# Mutating a minibinder against TrbB

Target, the type-F conjugative transfer system pilin assembly thiol-disulfide isomerase TrbB: MKKHTPLICILLTMLMPVHANSVTDALVKAQQNPTPLIEAATPQANTQEYGLAFIFSSTCPYCHQFAPTLQAFAKQTGLPVYAFSMDGRGLPQYPQPLTATKDILMTFYQTSSNATYPALFLVNLNNRKHVPLAIGNVPLSALNTTYQASLTYPHIKSRLQ

Starting binder, 63 residues: MESPREIAERIYRRFRDVIRAHPDGSNGSDEMGRLFTELMSLPIENPELADEVDRYWARLLTA

This is the structural model for those sequences.
Amino acid sequence: MKKHTPLICILLTMLMPVHANSVTDALVKAQQNPTPLIEAATPQANTQEYGLAFIFSSTCPYCHQFAPTLQAFAKQTGLPVYAFSMDGRGLPQYPQPLTATKDILMTFYQTSSNATYPALFLVNLNNRKHVPLAIGNVPLSALNTTYQASLTYPHIKSRLQ
Amino acid sequence: MESPREIAERIYRRFRDVIRAHPDGSNGSDEMGRLFTELMSLPIENPELADEVDRYWARLLTA
């Protein structure tokens, strides 16, 4: 019986990544290699169903500080950014924003007069439900934490549905 | 030492006070960011606070 020669090959196979749809194929192949390698993916929002609403002003110093953080976050997640400017002017990272109209402010803040910016919301594009990911200037690590929480914790996730 | 519930109340009050002091909204500072992050993180380590933090959050959005 060929017990020992296949085990050496199995050790080398354990170093290779295995994707979820490949698990069935790996099980078929693994009649000789019974070590499933399942790599858990970090939850991600569907980029065709979710987007980011960014509320800012071009004269806001903290908005200028936050914009590169948001740009990195949007690149990592693949989520589209819909930037809304309080003064109609852009930032270097978002040079052609939409205007933050009264209707936009009522949607996200439920007021047109006391909005805090920069602010970032995760938005379900199908129904306009949303949760805040940042109110004020936050580092990327904090933004990633609130994003993951919005996808995994039931009390936050339910507000998107 | 503050309990998690007392922490949530302190963060809510400070966040509310900053919003009221700066009605033009241009003051979304590093402090505001830290307060937001700390409040949203509380239910991760204290799941029993989830509903209360949600209620604080809803009140801030309508303040």

The site centers on a largely hydrophobic target strand, Pro132 to Ile135. On one side lie target Tyr62, Tyr117 and Asn137, facing the loop between the binder's first and second helices. On the other, target Tyr153, His155 and Arg159 meet the second and third helices.

All structures and mutation effects here come from computational prediction, not from measurement. Each round mutates the reference, the best design so far, which at first is the starting binder.

## 1. S29Y/A63S

The predicted effect of S29Y/A63S on binding is detrimental. In the reference, binder loop residue Ser29 rests against target Tyr62 and shares a backbone hydrogen bond with target Asn137, while the binder's terminal Ala63 only grazes target Asn114. The variant cannot be placed reliably, perhaps because tyrosine crowds the loop. The reference stands.

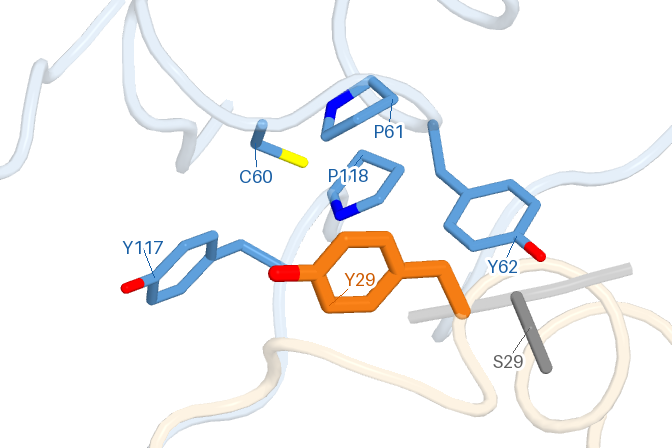
S29Y overlaid on the reference pose, with the old side chain gray, the new one orange, and target residues including Tyr62 and Tyr117 blue. These views use one predicted model apiece and draw its polar contacts as dashes; the description keeps to bonds found in a majority of the models.

## 2. S29Y/G33S

Predicted affinity following S29Y/G33S turns out lower. Binder Gly33, in helix 2, lies close to target Ile135 through Val138, where even a small side chain may lack room. Again no dependable pose emerges, and the shared S29Y could account for both losses. Neither mutation is kept.

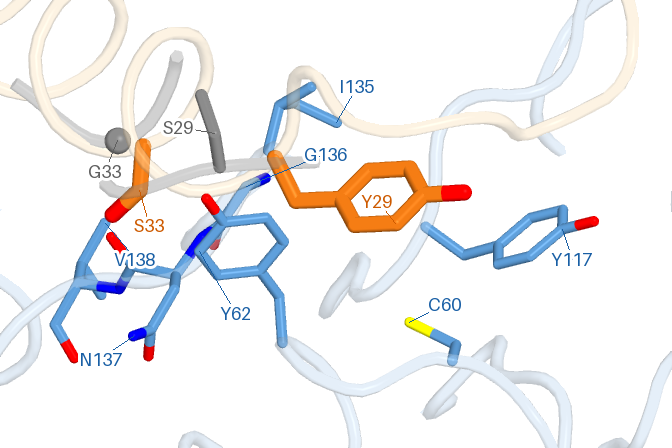
S29Y/G33S overlaid on the reference pose, near target Tyr62, Tyr117 and Ile135 to Val138.

## 3. P23T/S29F

The prediction for P23T/S29F is strongly affinity-reducing. Binder Pro23 only brushes target Asn114, but its ring may help shape the loop. The binding geometry is uncertain, as in the other variants with an aromatic residue at position 29, suggesting that bulk fits poorly there. The pair is dropped.

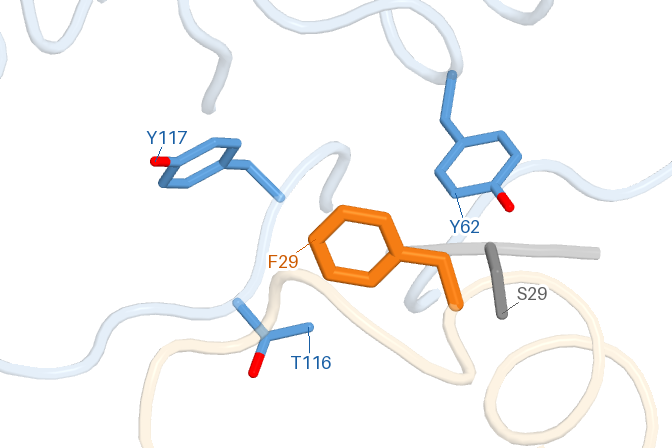
S29F with target Tyr62, Thr116 and Tyr117.

## 4. G25Q/P43D

If the binder takes on G25Q/P43D, its engagement with the target is expected to be preserved. Binder Pro43, in helix 2, leans on target His155; aspartate instead forms a backbone hydrogen bond to it and a salt bridge with target Arg159. Binder position 25 stays at the fringe of the interface. The added polar contacts bring no clear net benefit, so the reference remains.

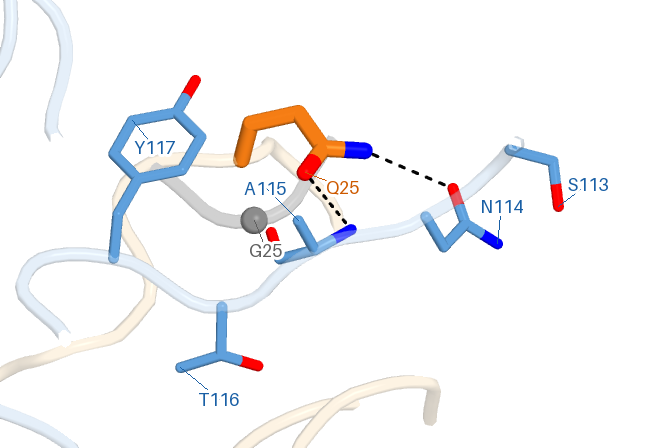
G25Q beside target Ser113 to Tyr117.

## 5. N27Q/G33M

Modelled affinity after N27Q/G33M is sharply reduced. Binder Asn27 makes only glancing contact with target Thr116 and Tyr117, and the variant has no trustworthy pose to compare. Methionine may overfill the space at binder Gly33, consistent with round 2, though neither round isolates that position. Both mutations are discarded.

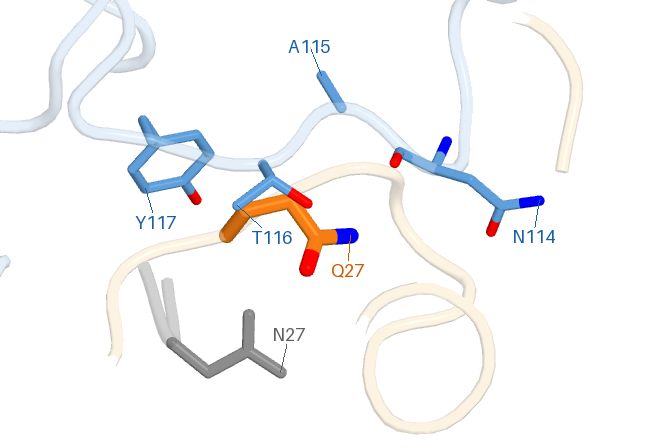
N27Q overlaid on the reference pose, beside target Asn114 to Tyr117.

## 6. S26Q/A58Q

The computed effect of S26Q/A58Q on binding is favorable. Binder Gln26 keeps serine's contact with target Tyr117 and adds a hydrogen bond to target Thr59. In helix 3, where Ala58 has no stable partner, binder Gln58 hydrogen-bonds to target Gln110. The longer amides plausibly span gaps that the short side chains cannot, and either may contribute. This variant becomes the reference.

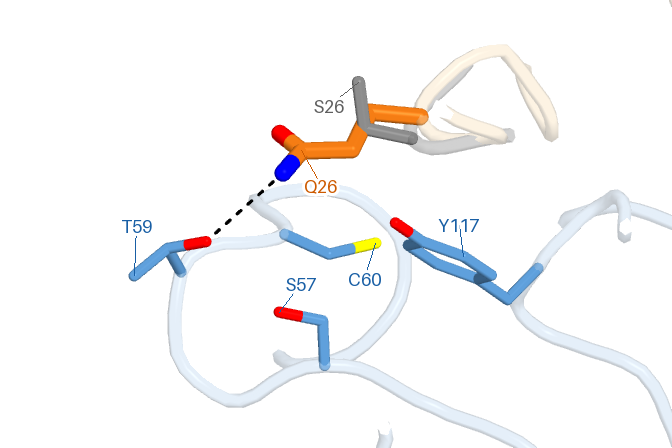
S26Q with target Ser57, Thr59, Cys60 and Tyr117.

## 7. M32V/A63L

Predicted affinity following M32V/A63L turns out higher. Binder Met32, in helix 2, hardly reaches target Ile135, whereas valine settles against it. Binder Leu63 retains alanine's backbone hydrogen bond to target Asn114. A compact hydrophobic fit at position 32 is the more visible explanation, but it is not tested alone. Both mutations carry forward.

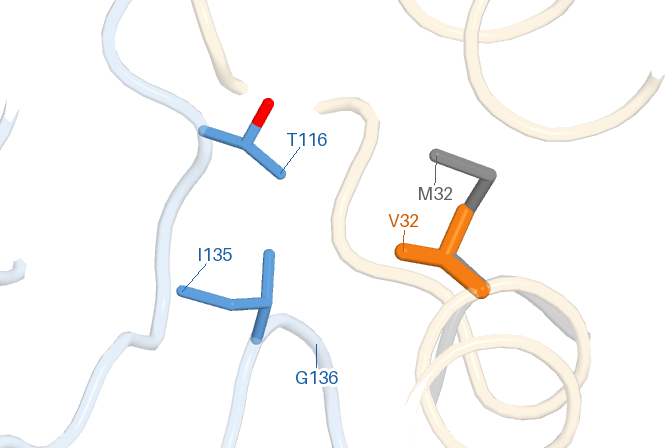
M32V with target Thr116, Ile135 and Gly136.

## 8. T37R/I44A

T37R/I44A is predicted to be strongly affinity-reducing. Both helix 2 positions keep their partners, target Ala142 for position 37 and target Tyr153 for position 44, so the contacts do not explain the drop. Alanine may cover too little of the tyrosine ring, or arginine may sit poorly beside a nonpolar residue. The reference is unchanged.

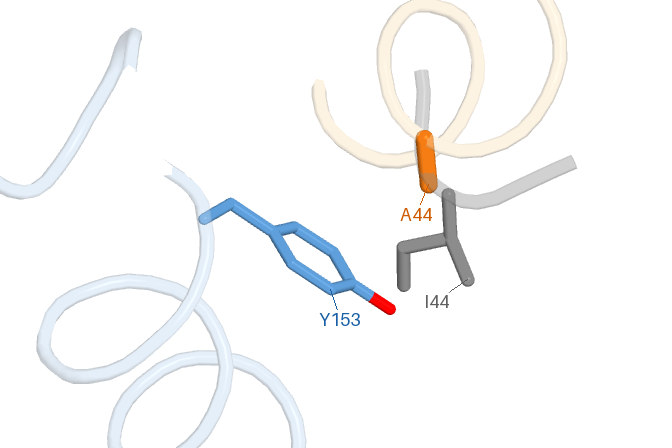
I44A with target Tyr153.

## 9. D30V/A50N

If the binder takes on D30V/A50N, its engagement is expected to be severely impaired. Binder Asp30, in helix 2, hydrogen-bonds to target Asn137, and binder Ala50, in helix 3, sits against target His155. Valine removes a polar group and asparagine adds polar bulk, but without a reliable pose the cause stays open. Neither is retained.

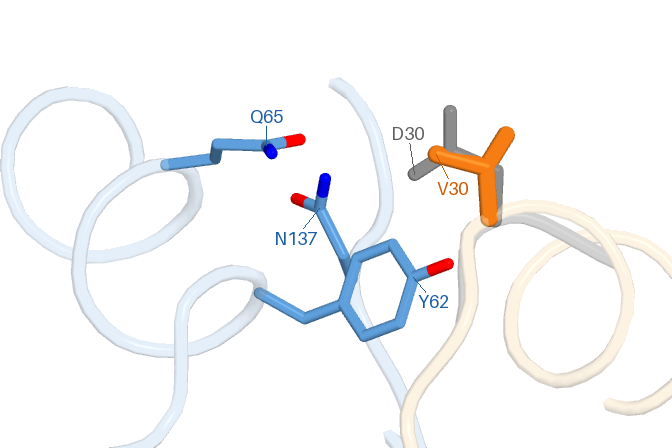
D30V with target Tyr62, Gln65 and Asn137.

## 10. P43Y/W57I

Computed affinity after P43Y/W57I is greatly reduced. In the reference, binder Pro43 touches target His155, and binder Trp57 lies against target Pro132 on the central strand. The variant finds no convincing placement. Isoleucine may be unable to replace the broad indole surface, although this pair alone cannot assign the loss. The reference holds.

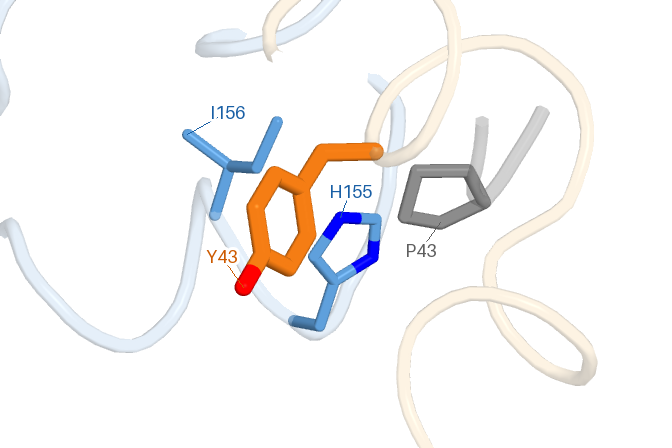
P43Y overlaid on the reference pose, near target His155 and Ile156.

## 11. N27S/P43Y

The predicted effect of N27S/P43Y on binding is favorable. Where proline meets only target His155, binder Tyr43 spreads across target His155, Ile156 and Arg159, with hydrogen bonds to the histidine and arginine. Binder Ser27, like asparagine, just skims target Thr116 and Tyr117.

The contacts suggest that the ring supplies useful surface, though N27S may also help. Since tyrosine is accommodated here, W57I becomes the likelier cause of the loss in round 10. N27S/P43Y joins the reference.

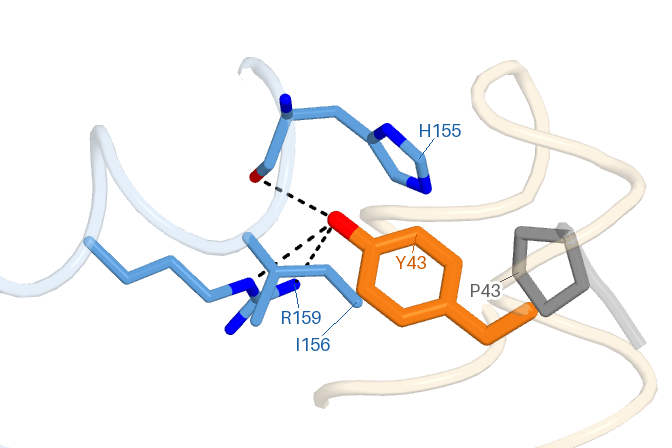
P43Y with target His155, Ile156 and Arg159.

## 12. I44L/A50G

Modelled affinity following I44L/A50G turns out essentially unchanged. Binder Leu44 keeps isoleucine's contacts with target Ala149 and Tyr153 and also reaches Ile156. Binder position 50 bonds to target Arg159 through its backbone, which glycine preserves. Both changes appear tolerated, but neither is adopted.

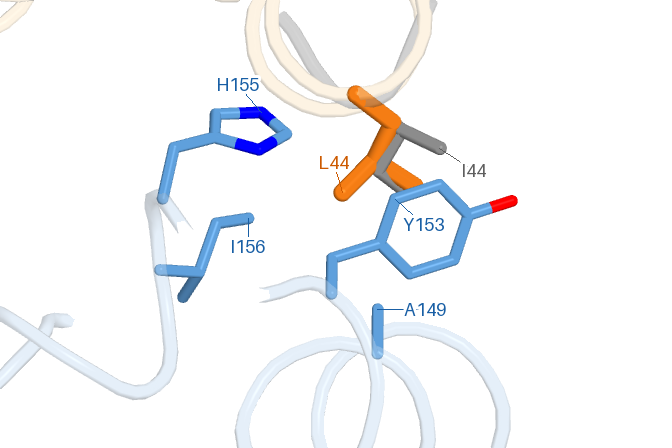
I44L with target Ala149, Tyr153, His155 and Ile156.

## 13. Q26A/Y43P

The prediction for Q26A/Y43P is affinity-reducing. Binder Ala26 gives up glutamine's hydrogen bonds to target Thr59 and its packing with target Cys60 and Tyr117, while binder Pro43 retains only target His155. The binder shifts and loses hydrogen bonding to target Asn137. This fits the gains in rounds 6 and 11 without separating the two positions. Gln26 and Tyr43 stay in the reference.

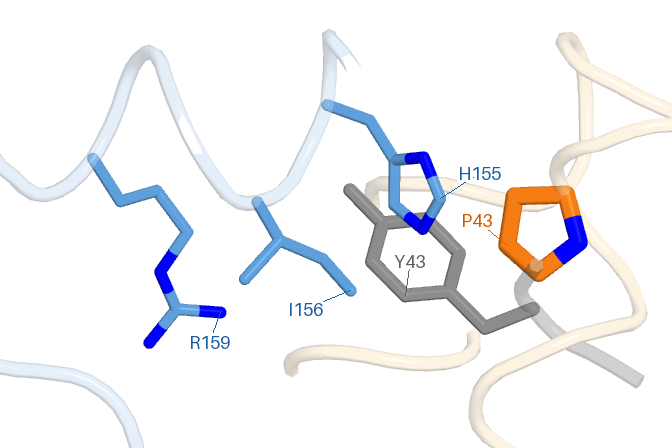
Y43P with target His155, Ile156 and Arg159.

## 14. D30E/L61E

If the binder takes on D30E/L61E, its engagement is predicted to be preserved. Binder Glu30 still touches target Tyr62 but loses the hydrogen bond to target Asn137. Binder Glu61, in helix 3, keeps target Tyr109 and gains Gln110, giving up leucine's contacts with target Thr116, Phe121 and Ile135. New hydrogen bonds from the binder loop to the backbone of target Tyr117 may compensate. The reference is retained.

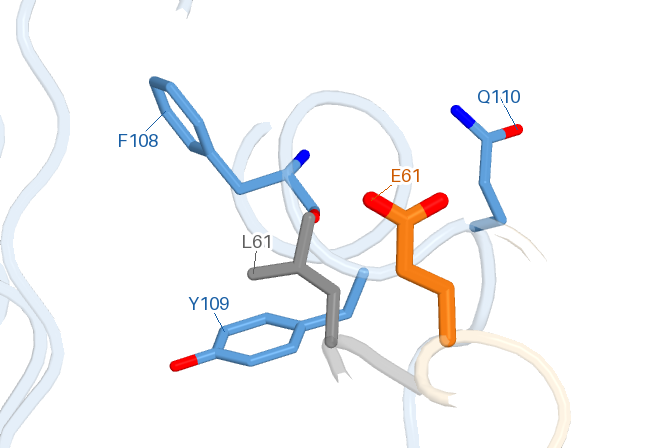
L61E with the reference binder overlaid on the new pose, near target Phe108, Tyr109 and Gln110.

## 15. F36V/P47A

Predicted affinity after F36V/P47A is sharply reduced. Binder Phe36, in helix 2, covers the target strand from Pro132 to Ile135, whereas valine meets only target Val138 and the binder moves. Binder Ala47 keeps proline's contact with target His155, so loss of the aromatic ring is the more plausible cause. The pair is set aside.

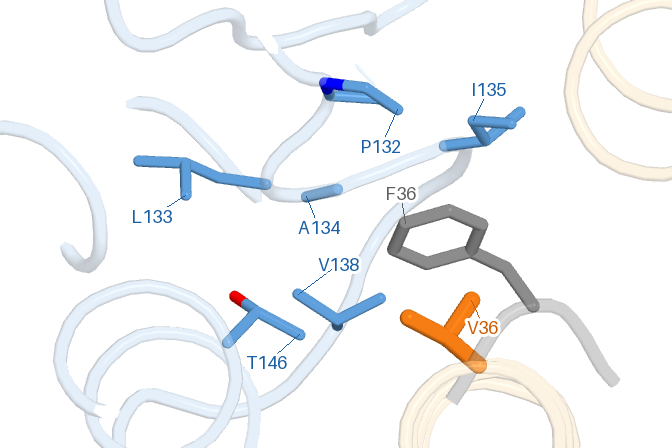
F36V with target Pro132 to Ile135, Val138 and Thr146.

## 16. F36A/D54E

The modelled effect of F36A/D54E on binding is detrimental. Binder Ala36 reaches only Ile135 of the target strand, while binder Glu54, in helix 3, preserves aspartate's salt bridge with target Arg159. Reduced hydrophobic coverage at position 36 again seems the likelier cost. The reference stands.

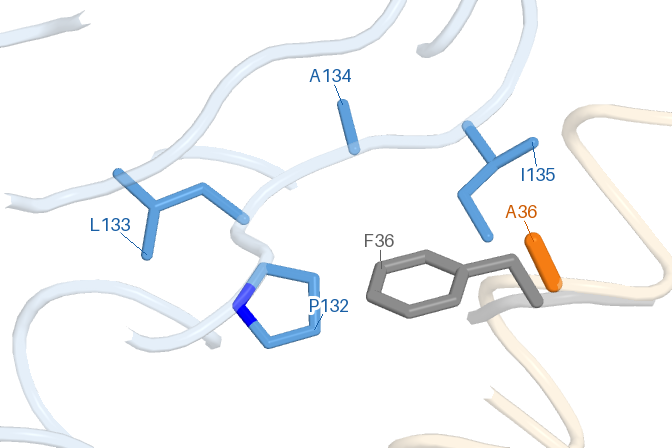
F36A with target Pro132 to Ile135.

## 17. F36Y/Q58W

Computed affinity following F36Y/Q58W turns out far lower. Binder Tyr36 stays on the strand and hydrogen-bonds to the backbone of target Pro132 and Leu133. Binder Trp58 still meets target Gln110 but loses glutamine's hydrogen bond to the backbone of target Tyr109. Burying a hydroxyl may cost more than its bonds return, or tryptophan may suit this polar edge poorly. Neither is kept.

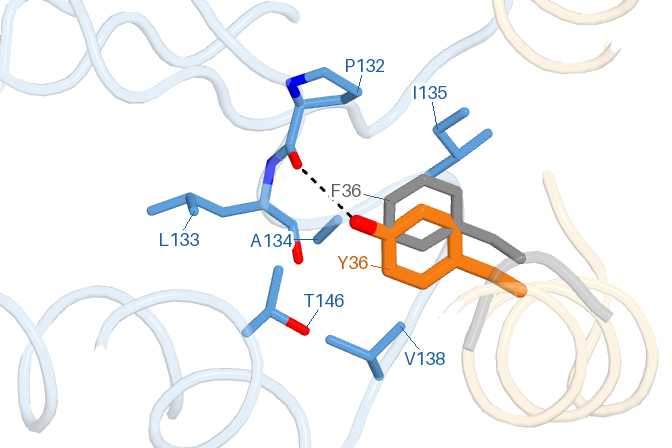
F36Y with target Pro132 to Ile135, Val138 and Thr146.

## 18. D30H/P47N

D30H/P47N is predicted to be strongly affinity-reducing. Binder His30 remains against target Tyr62 without the bond to target Asn137. Binder Asn47 loses proline's contact with target His155, and binder Tyr43 disengages from target Arg159. Because round 14 tolerates loss of the Asn137 bond, a disturbance near the start of helix 3 is a reasonable inference. The reference does not change.

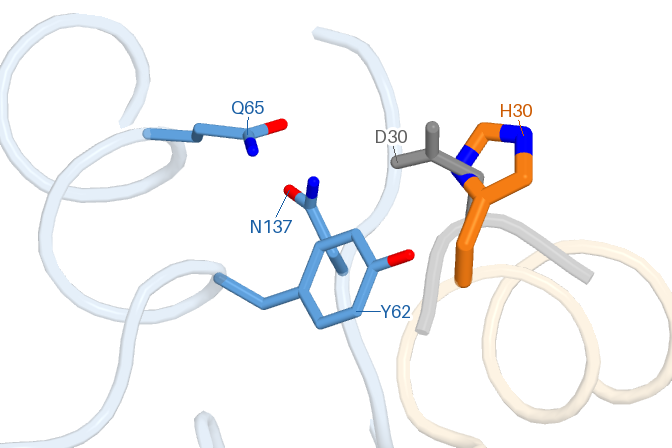
D30H with target Tyr62, Gln65 and Asn137.

## 19. D24G/D30Q

If the binder takes on D24G/D30Q, its engagement is expected to be enhanced. Binder Asp24 has no stable partner, but glycine makes a backbone hydrogen bond to target Tyr117, perhaps through added loop flexibility. Binder Gln30 lets go of target Tyr62 and Asn137.

Elsewhere, binder Phe36 reaches target Val138 and binder Asp51 forms a salt bridge with target Arg159, while binder Ser29 loses its bond to target Asn137 and binder Val32 leaves target Ile135. The gain may reflect this wider rearrangement, and both mutations are kept.

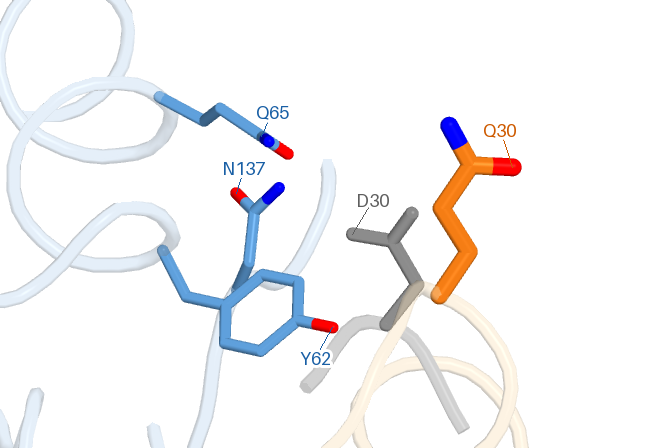
D30Q with target Tyr62, Gln65 and Asn137.

## The resulting design

The round 19 variant is the best overall, with predicted binding far better than that of the starting binder and a confidently modelled interface. It carries D24G/S26Q/N27S/D30Q/M32V/P43Y/A58Q/A63L.

Final sequence: MESPREIAERIYRRFRDVIRAHPGGQSGSQEVGRLFTELMSLYIENPELADEVDRYWQRLLTL

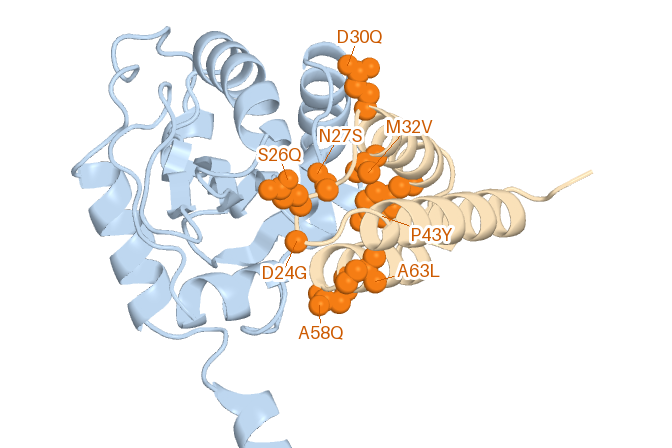
The final complex, with the target pale blue, the binder pale orange and side chains that differ from the start as orange spheres.

## What TrbB wants from a binder

The predictions favor broad hydrophobic coverage of target Pro132 to Ile135, supplied by binder Phe36 and Trp57 with support from Phe15 and Leu61. Near target Tyr153 to Arg159, they favor a binder with tyrosine at 43, isoleucine or leucine at 44 and proline at 47, while acidic residues at 51 and 54 pair with the arginine. Glutamines at binder positions 26 and 58 suit the polar edges. The binder loop does best with small residues at 24, 27 and 29, and position 30 need not bond to target Asn137.

Because mutations come in pairs, each positional preference is an inference. Within that limit, the predictions argue against aromatic bulk at binder position 29, a side chain at Gly33, shrinking Ile44 or Trp57, and replacing Phe36, even with tyrosine.